Side-chain swaps in a nanobody against a bacterial target

The target is a bacterial pyridoxamine 5'-phosphate oxidase N-terminal domain-containing protein.

Target sequence: MLTPEQERFIAMQRVARLATADARGQPHVVPVCFVFLGGGFYIPVDEKPKRTLRLKRLRNIQENPRVALLVDTYDEDWRGLAWVMVQGEAEVLEGGPECREAVAALREKYPQYRAMALEERPMVRIRPQRAIAWAFAAAEGQPS

Starting nanobody, numbered sequentially along the chain: EVQLVESGGGLVQAGGSLRLSCVASGIGSSLFSMAWYRQPPGNERDWVATIAFDSTAYADSVKGRFTVSRDNAKNTLYLQMNSLEPEDTATYYCWDYQRKIWGQGTLVTVSS

Folding the sequences together gives this model.
Amino acid sequence: MLTPEQERFIAMQRVARLATADARGQPHVVPVCFVFLGGGFYIPVDEKPKRTLRLKRLRNIQENPRVALLVDTYDEDWRGLAWVMVQGEAEVLEGGPECREAVAALREKYPQYRAMALEERPMVRIRPQRAIAWAFAAAEGQPS
Amino acid sequence: EVQLVESGGGLVQAGGSLRLSCVASGIGSSLFSMAWYRQPPGNERDWVATIAFDSTAYADSVKGRFTVSRDNAKNTLYLQMNSLEPEDTATYYCWDYQRKIWGQGTLVTVSS
Repeated sequence: MLTPEQERFIAMQRVARLATADARGQPHVVPVCFVFLGGGFYIPVDEKPKRTLRLKRLRNIQENPRVALLVDTYDEDWRGLAWVMVQGEAEVLEGGPECREAVAALREKYPQYRAMALEERPMVRIRPQRAIAWAFAAAEGQPS
Repeated sequence: EVQLVESGGGLVQAGGSLRLSCVASGIGSSLFSMAWYRQPPGNERDWVATIAFDSTAYADSVKGRFTVSRDNAKNTLYLQMNSLEPEDTATYYCWDYQRKIWGQGTLVTVSS
């Protein structure tokens, strides 16, 4: 699954890209804030008021729980390029101790969330099933 | 808030060895993707070695002689330099790819 090195890389990242798809396979990708906690990822629902109950990513997860989450780093010295893609199943949580723990972790990582009522909003949880990692330095060292 | 400090440089005779350290300090100072660079007198900084995940890569001029490693418990990056040559004389810097910060450098002088 995730190695300790992959978990450390993920923990250093502040933005991930969440990919979802509807039942017909139409892809949807957005940037998200997240925490990795207890072997899972927790993603808060949009911090600004919108048509929250009809968010495309929540609808997609109901129709198709398979998701991908990508974290990466960019550097002009490409030898430092790296990414991790996590594939797994997403679930929309509507409260409880797990959500409260995730909200606390989110507020520690992102102080901006302390001013938001995250407890009253859904939380996306992703259970990792597969991880793929890449680093430019590893590609340089690979034999053919 | 995170700072990188190199150490271990000095004067060494050709054929000798040195081990450089780069210690990260400050809150949240965990290391991940790191590199060593060197700047010979009067020249530009040249890449020496990179470590990311469990993979390493080296410049051709140091391959087989230098080894980069990382001790995550100590937030320390190392460069083991063996079979040193006068051409290895330079100020050595560590680079943090995630944070985009340099250390201040440590001078290595290899005399014949």

All structures and outcomes here are computed predictions, and none has been confirmed by experiment.

Predicted affinity for the Phe32→Tyr + Ala57→Asp mutant goes down from the starting design. In the parent sequence, Phe32 of CDR1 rests against the target's Phe9 and Met12, and Ala57 of CDR2 against target Ala137. The mutant cannot be placed reliably, so its contacts are unknown. Both swaps bring polar groups to nonpolar contacts, which may be the cost.

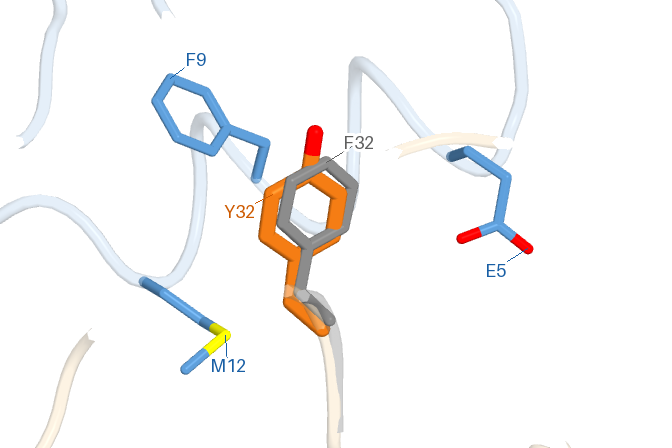
Phe32→Tyr near target Glu5, Phe9 and Met12, with the old side chain gray, the new one orange and target residues blue. These views use one predicted model apiece and draw its polar contacts as dashes; the text follows the consensus of the predictions, so the two can differ.

Once Phe32→Lys + Trp95→Lys is introduced, the modelled interaction weakens. Trp95 of CDR3 only grazes target Asp75 in the parent, and the mutant has no dependable pose. A charge beside the target's hydrophobic Phe9 and Met12 is plausibly unwelcome, though losing the tryptophan could also matter.

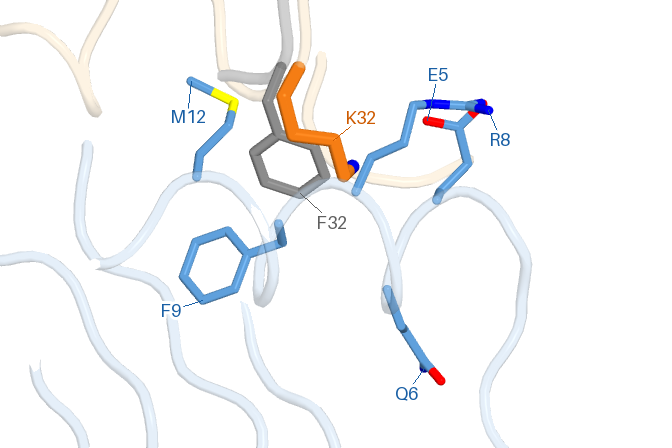
Phe32→Lys with target Glu5, Gln6, Arg8, Phe9 and Met12.

Relative to the parent, Ser30→Gly + Phe32→Val improves predicted binding. CDR1 position 30 brushes target Met12 as either residue. Val32 sits against target Arg8 and Phe9, where the ring met Phe9 and Met12. Binder Gln98 also reaches Phe9, while binder Asn72 loses its hydrogen bond to target Glu5. A compact side chain may fit this helix better, though the swaps are not separated. Both are carried forward.

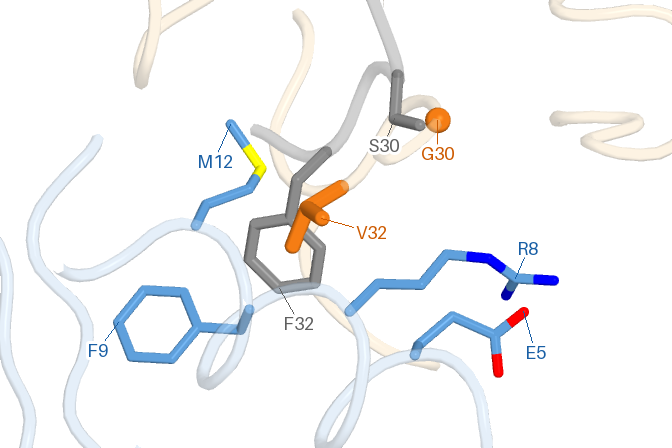
Phe32→Val and Ser30→Gly with target Glu5, Arg8, Phe9 and Met12.

The computed result for Leu31→Arg + Asp54→Thr is a large loss. In the parent, Leu31 of CDR1 lightly touches target Arg8, and Asp54 of CDR2 lies near the like-charged target Glu5. No reliable pose emerges for the mutant. Any relief from removing the acid may be outweighed by placing one arginine near another.

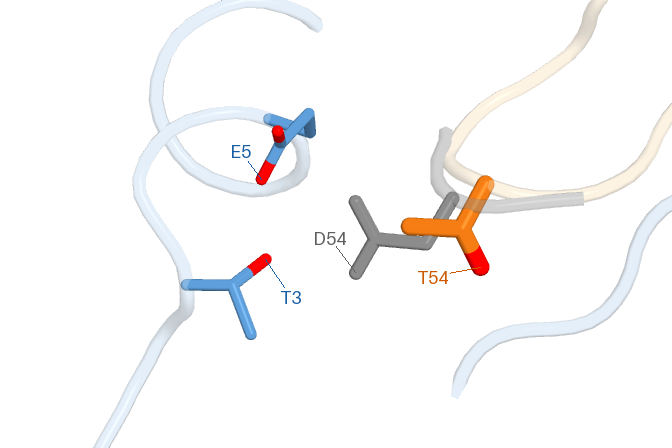
Asp54→Thr with target Thr3 and Glu5.

Predicted affinity rises with Thr50→Val + Ser55→Gln, both in CDR2. Position 50 moves its contact from target Ala137 to Phe136, and the longer Gln55 covers Ala137 as well as Ala138. Binder Phe53 adds contacts with target Ala133 and Trp134 and a backbone hydrogen bond to Glu5. Closer nonpolar packing may outweigh two losses, binder Asn72's contact with target Arg8 and binder Lys100's hydrogen bond to the target Tyr74 backbone. This mutant becomes the parent.

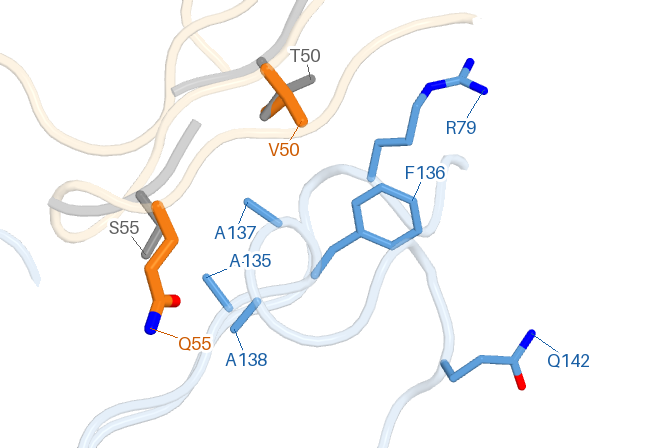
Ser55→Gln and Thr50→Val with target Arg79, Ala135 through Ala138, and Gln142.

With Ser33→Arg + Ala52→Val, the modelled interaction strengthens greatly. Ser33 of CDR1 has no lasting contact, whereas Arg33 lies against target Phe9 and Thr73 and hydrogen-bonds to the Gly80 backbone. In CDR2, Ala52 only skims target Glu5 and Ala135, while Val52 presses on Gly80 and Ala135. Binder Ser29 and Val32 gain contact with target Met12, although binder Phe53 gives up some contacts. Both larger side chains appear to fill unused space, and both join the parent sequence.

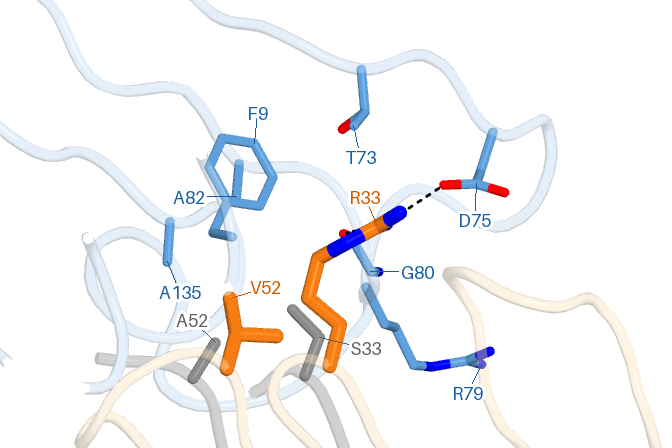
Ala52→Val and Ser33→Arg with target Phe9, Thr73, Asp75, Arg79, Gly80, Ala82 and Ala135.

Val32→Gln + Gln55→Leu does essentially nothing to predicted binding. Gln32 keeps target Phe9 and Met12, drops Arg8 and forms hydrogen bonds to Glu5, including its backbone. Leu55 meets target Ala138 just as glutamine does, and binder Val52 loses target Gly80. The new bonds may merely offset lost packing, and the parent stays.

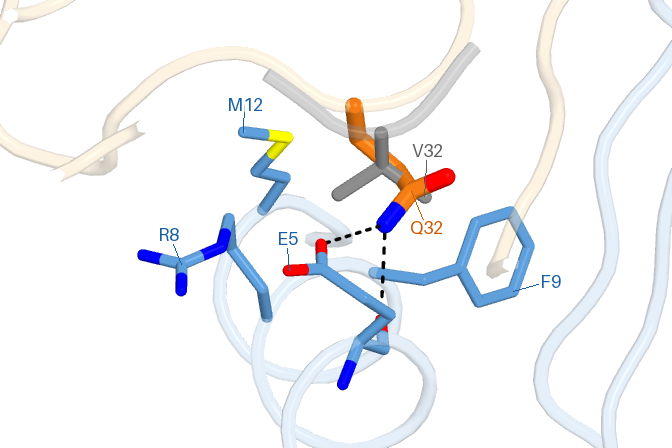
Val32→Gln with target Glu5, Arg8, Phe9 and Met12.

The prediction for Ala57→Tyr + Arg99→Ser is a loss. Tyr57 keeps target Ala137 and extends to Glu140, while CDR3 position 99 goes from a faint touch on target Met12 to no steady contact. These changes do not clearly explain the decline, although the earlier mutant that enlarges Ala57 also fares worse.

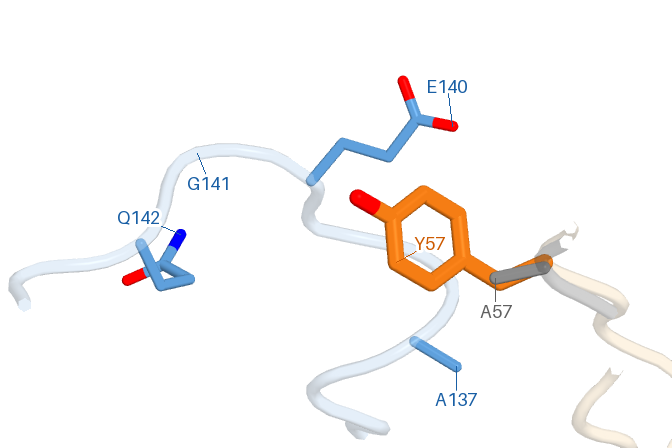
Ala57→Tyr with target Ala137, Glu140, Gly141 and Gln142.

Predicted affinity for Arg33→Ala + Phe53→His falls sharply, and the mutant's position on the target is uncertain. Alanine cannot supply Arg33's reach or its hydrogen bond to target Gly80. In the parent, Phe53 nestles among target Glu5, Gln6, Phe9, Ala82, Val84 and Ala133, a largely nonpolar site that probably suits histidine less well. Either swap could be responsible.

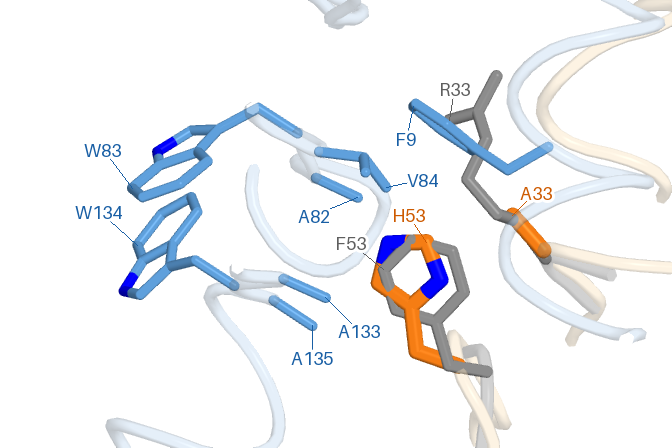
Phe53→His and Arg33→Ala with target Phe9, Ala82, Trp83, Val84, Ala133, Trp134 and Ala135.

When Val32→Phe + Val50→Thr restores two starting residues, the modelled interaction weakens greatly. Phe32 touches target Arg8 and Met12 but misses Phe9. Thr50 leans on target Arg79, which valine only grazes. Binder Phe53 loses target Val84, and binder Arg70 no longer packs against target Glu5, suggesting that the bulky ring may displace its neighbors.

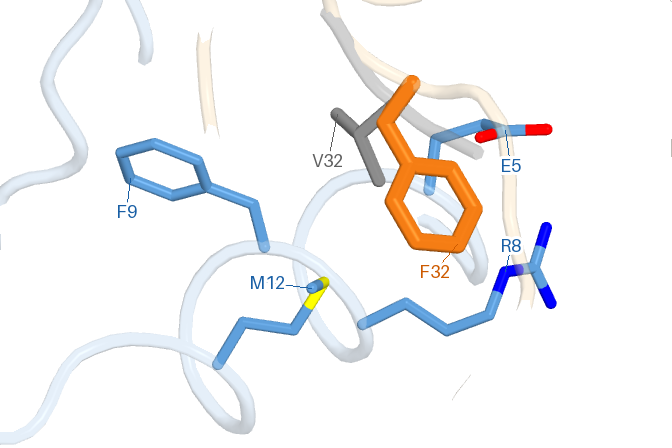
Val32→Phe with target Glu5, Arg8, Phe9 and Met12.

Compared with the parent, Val32→Ala + Tyr58→Ser reduces predicted binding. Ala32 retains only Phe9 of valine's target partners, and binder Val52 slips off target Gly80. CDR2 position 58 has no stable target contact before or after. Thinner packing may contribute, but so may an indirect effect of losing Tyr58.

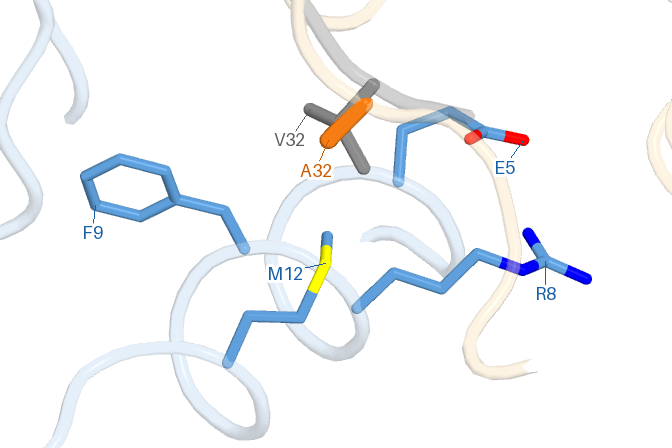
Val32→Ala with target Glu5, Arg8, Phe9 and Met12.

The computed verdict on Gly30→Asn + Gln55→Asn is little change. Asn30 settles against target Met12, which glycine barely reaches, but binder Ser29 and Val32 lose that same residue. Asn55 touches target Ala137 in addition to Ala138. Contacts seem mostly redistributed, and the parent is retained.

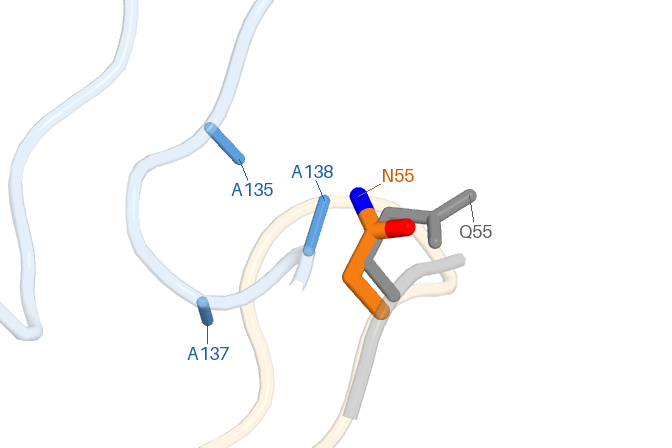
Gln55→Asn with target Ala135, Ala137 and Ala138.

Predicted affinity for Phe53→Ile + Tyr97→Phe stays about the same. Ile53 holds target Glu5, Gln6, Phe9 and Ala82 but not Val84 or Ala133. Phe97 of CDR3 still lies on target Asp77, Arg79 and Gly80, without the hydroxyl's bond to Asp77. Binder Asp54 gains a hydrogen bond to target Thr3, and binder Gln55 reaches target Ala135, perhaps compensating. Neither swap is kept.

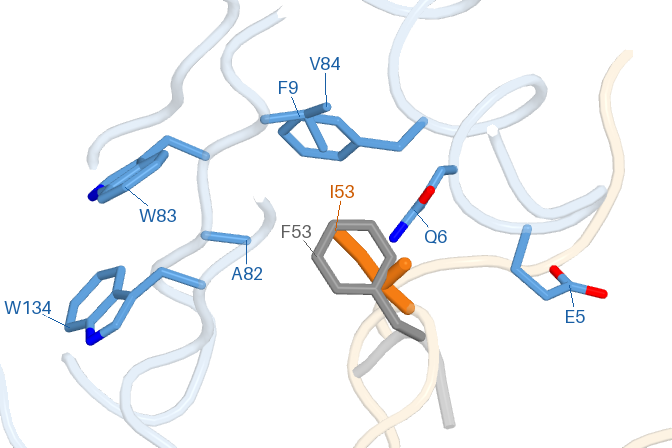
Phe53→Ile with target Glu5, Gln6, Phe9, Ala82, Trp83, Val84 and Trp134.

After Val32→Ala + Phe53→Ile, the modelled interaction persists essentially unaltered, so the parent stands. Ala32 here touches both Phe9 and Met12 of the target, losing only Arg8. Ile53 makes the same contacts as in the preceding mutant, and binder Asp54 again bonds to target Thr3. The effect of alanine at 32 therefore seems to depend on the accompanying swap.

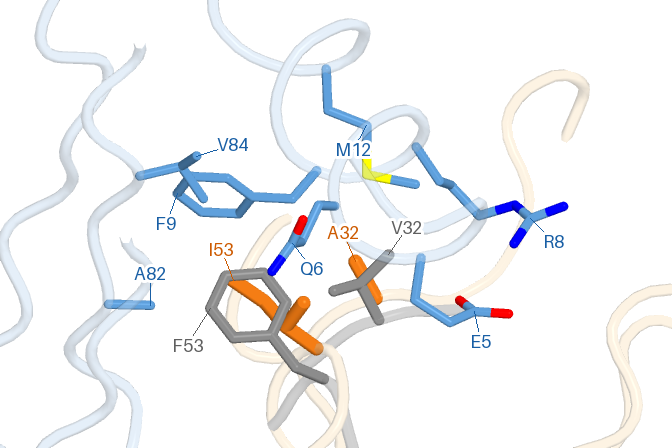
Phe53→Ile and Val32→Ala with target Glu5, Gln6, Arg8, Phe9, Met12, Ala82 and Val84.

Val32→Phe + Asp54→Gly greatly reduces predicted binding. Phe32 adds target Glu5 to valine's contacts, while Gly54 removes the like charge and scarcely touches Glu5. However, binder Val52, Arg70 and Asn72 lose packing on target Gly80, Glu5 and Arg8, respectively. Crowding by the ring is again plausible, but both mutants lacking Asp54 also fare much worse, so the cause is unresolved.

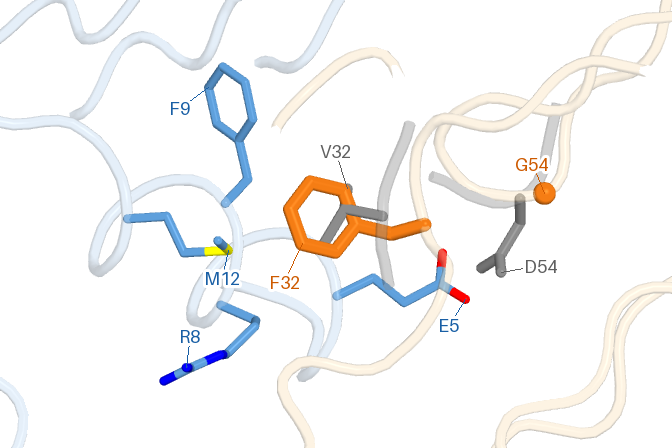
Val32→Phe with target Glu5, Arg8, Phe9 and Met12.

The best design carries Ser30→Gly + Phe32→Val + Ser33→Arg + Thr50→Val + Ala52→Val + Ser55→Gln. Its interface is confidently modelled, and it is predicted to bind far better than the start.

Final sequence: EVQLVESGGGLVQAGGSLRLSCVASGIGSGLVRMAWYRQPPGNERDWVAVIVFDQTAYADSVKGRFTVSRDNAKNTLYLQMNSLEPEDTATYYCWDYQRKIWGQGTLVTVSS

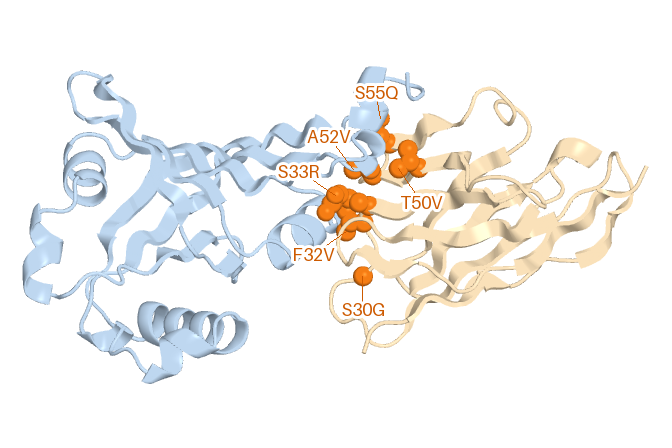
The whole final complex, with the target pale blue, the binder pale orange and side chains that differ from the start as orange spheres.

Because every swap comes paired, preferences at single positions are inferences. The predictions favor a compact, uncharged side chain such as valine at binder position 32, facing the target's Arg8, Phe9 and Met12. They favor Arg33 and Val52 together, reaching target Gly80, and a hydrophobic phenylalanine or isoleucine at 53 between the target's helix and strands. Val50 and a small residue at 57 accompany the best results, while 55 accepts glutamine, asparagine or leucine.

Around this core, binder Tyr37 and Tyr97 hydrogen-bond to target Asp77, though the Tyr97 hydroxyl appears dispensable, and binder Trp47 rests on target Arg79. Binder Gln98 bonds to target Met12 and Gln13, and binder Arg70 and Lys100 form salt bridges with target Glu5 and Asp75. These other positions are untested. The predictions argue against an aromatic ring or lysine at 32, enlarging Ala57, and replacing Arg33 and Phe53 together with alanine and histidine. They give no support for removing Asp54 simply because it lies near another acid.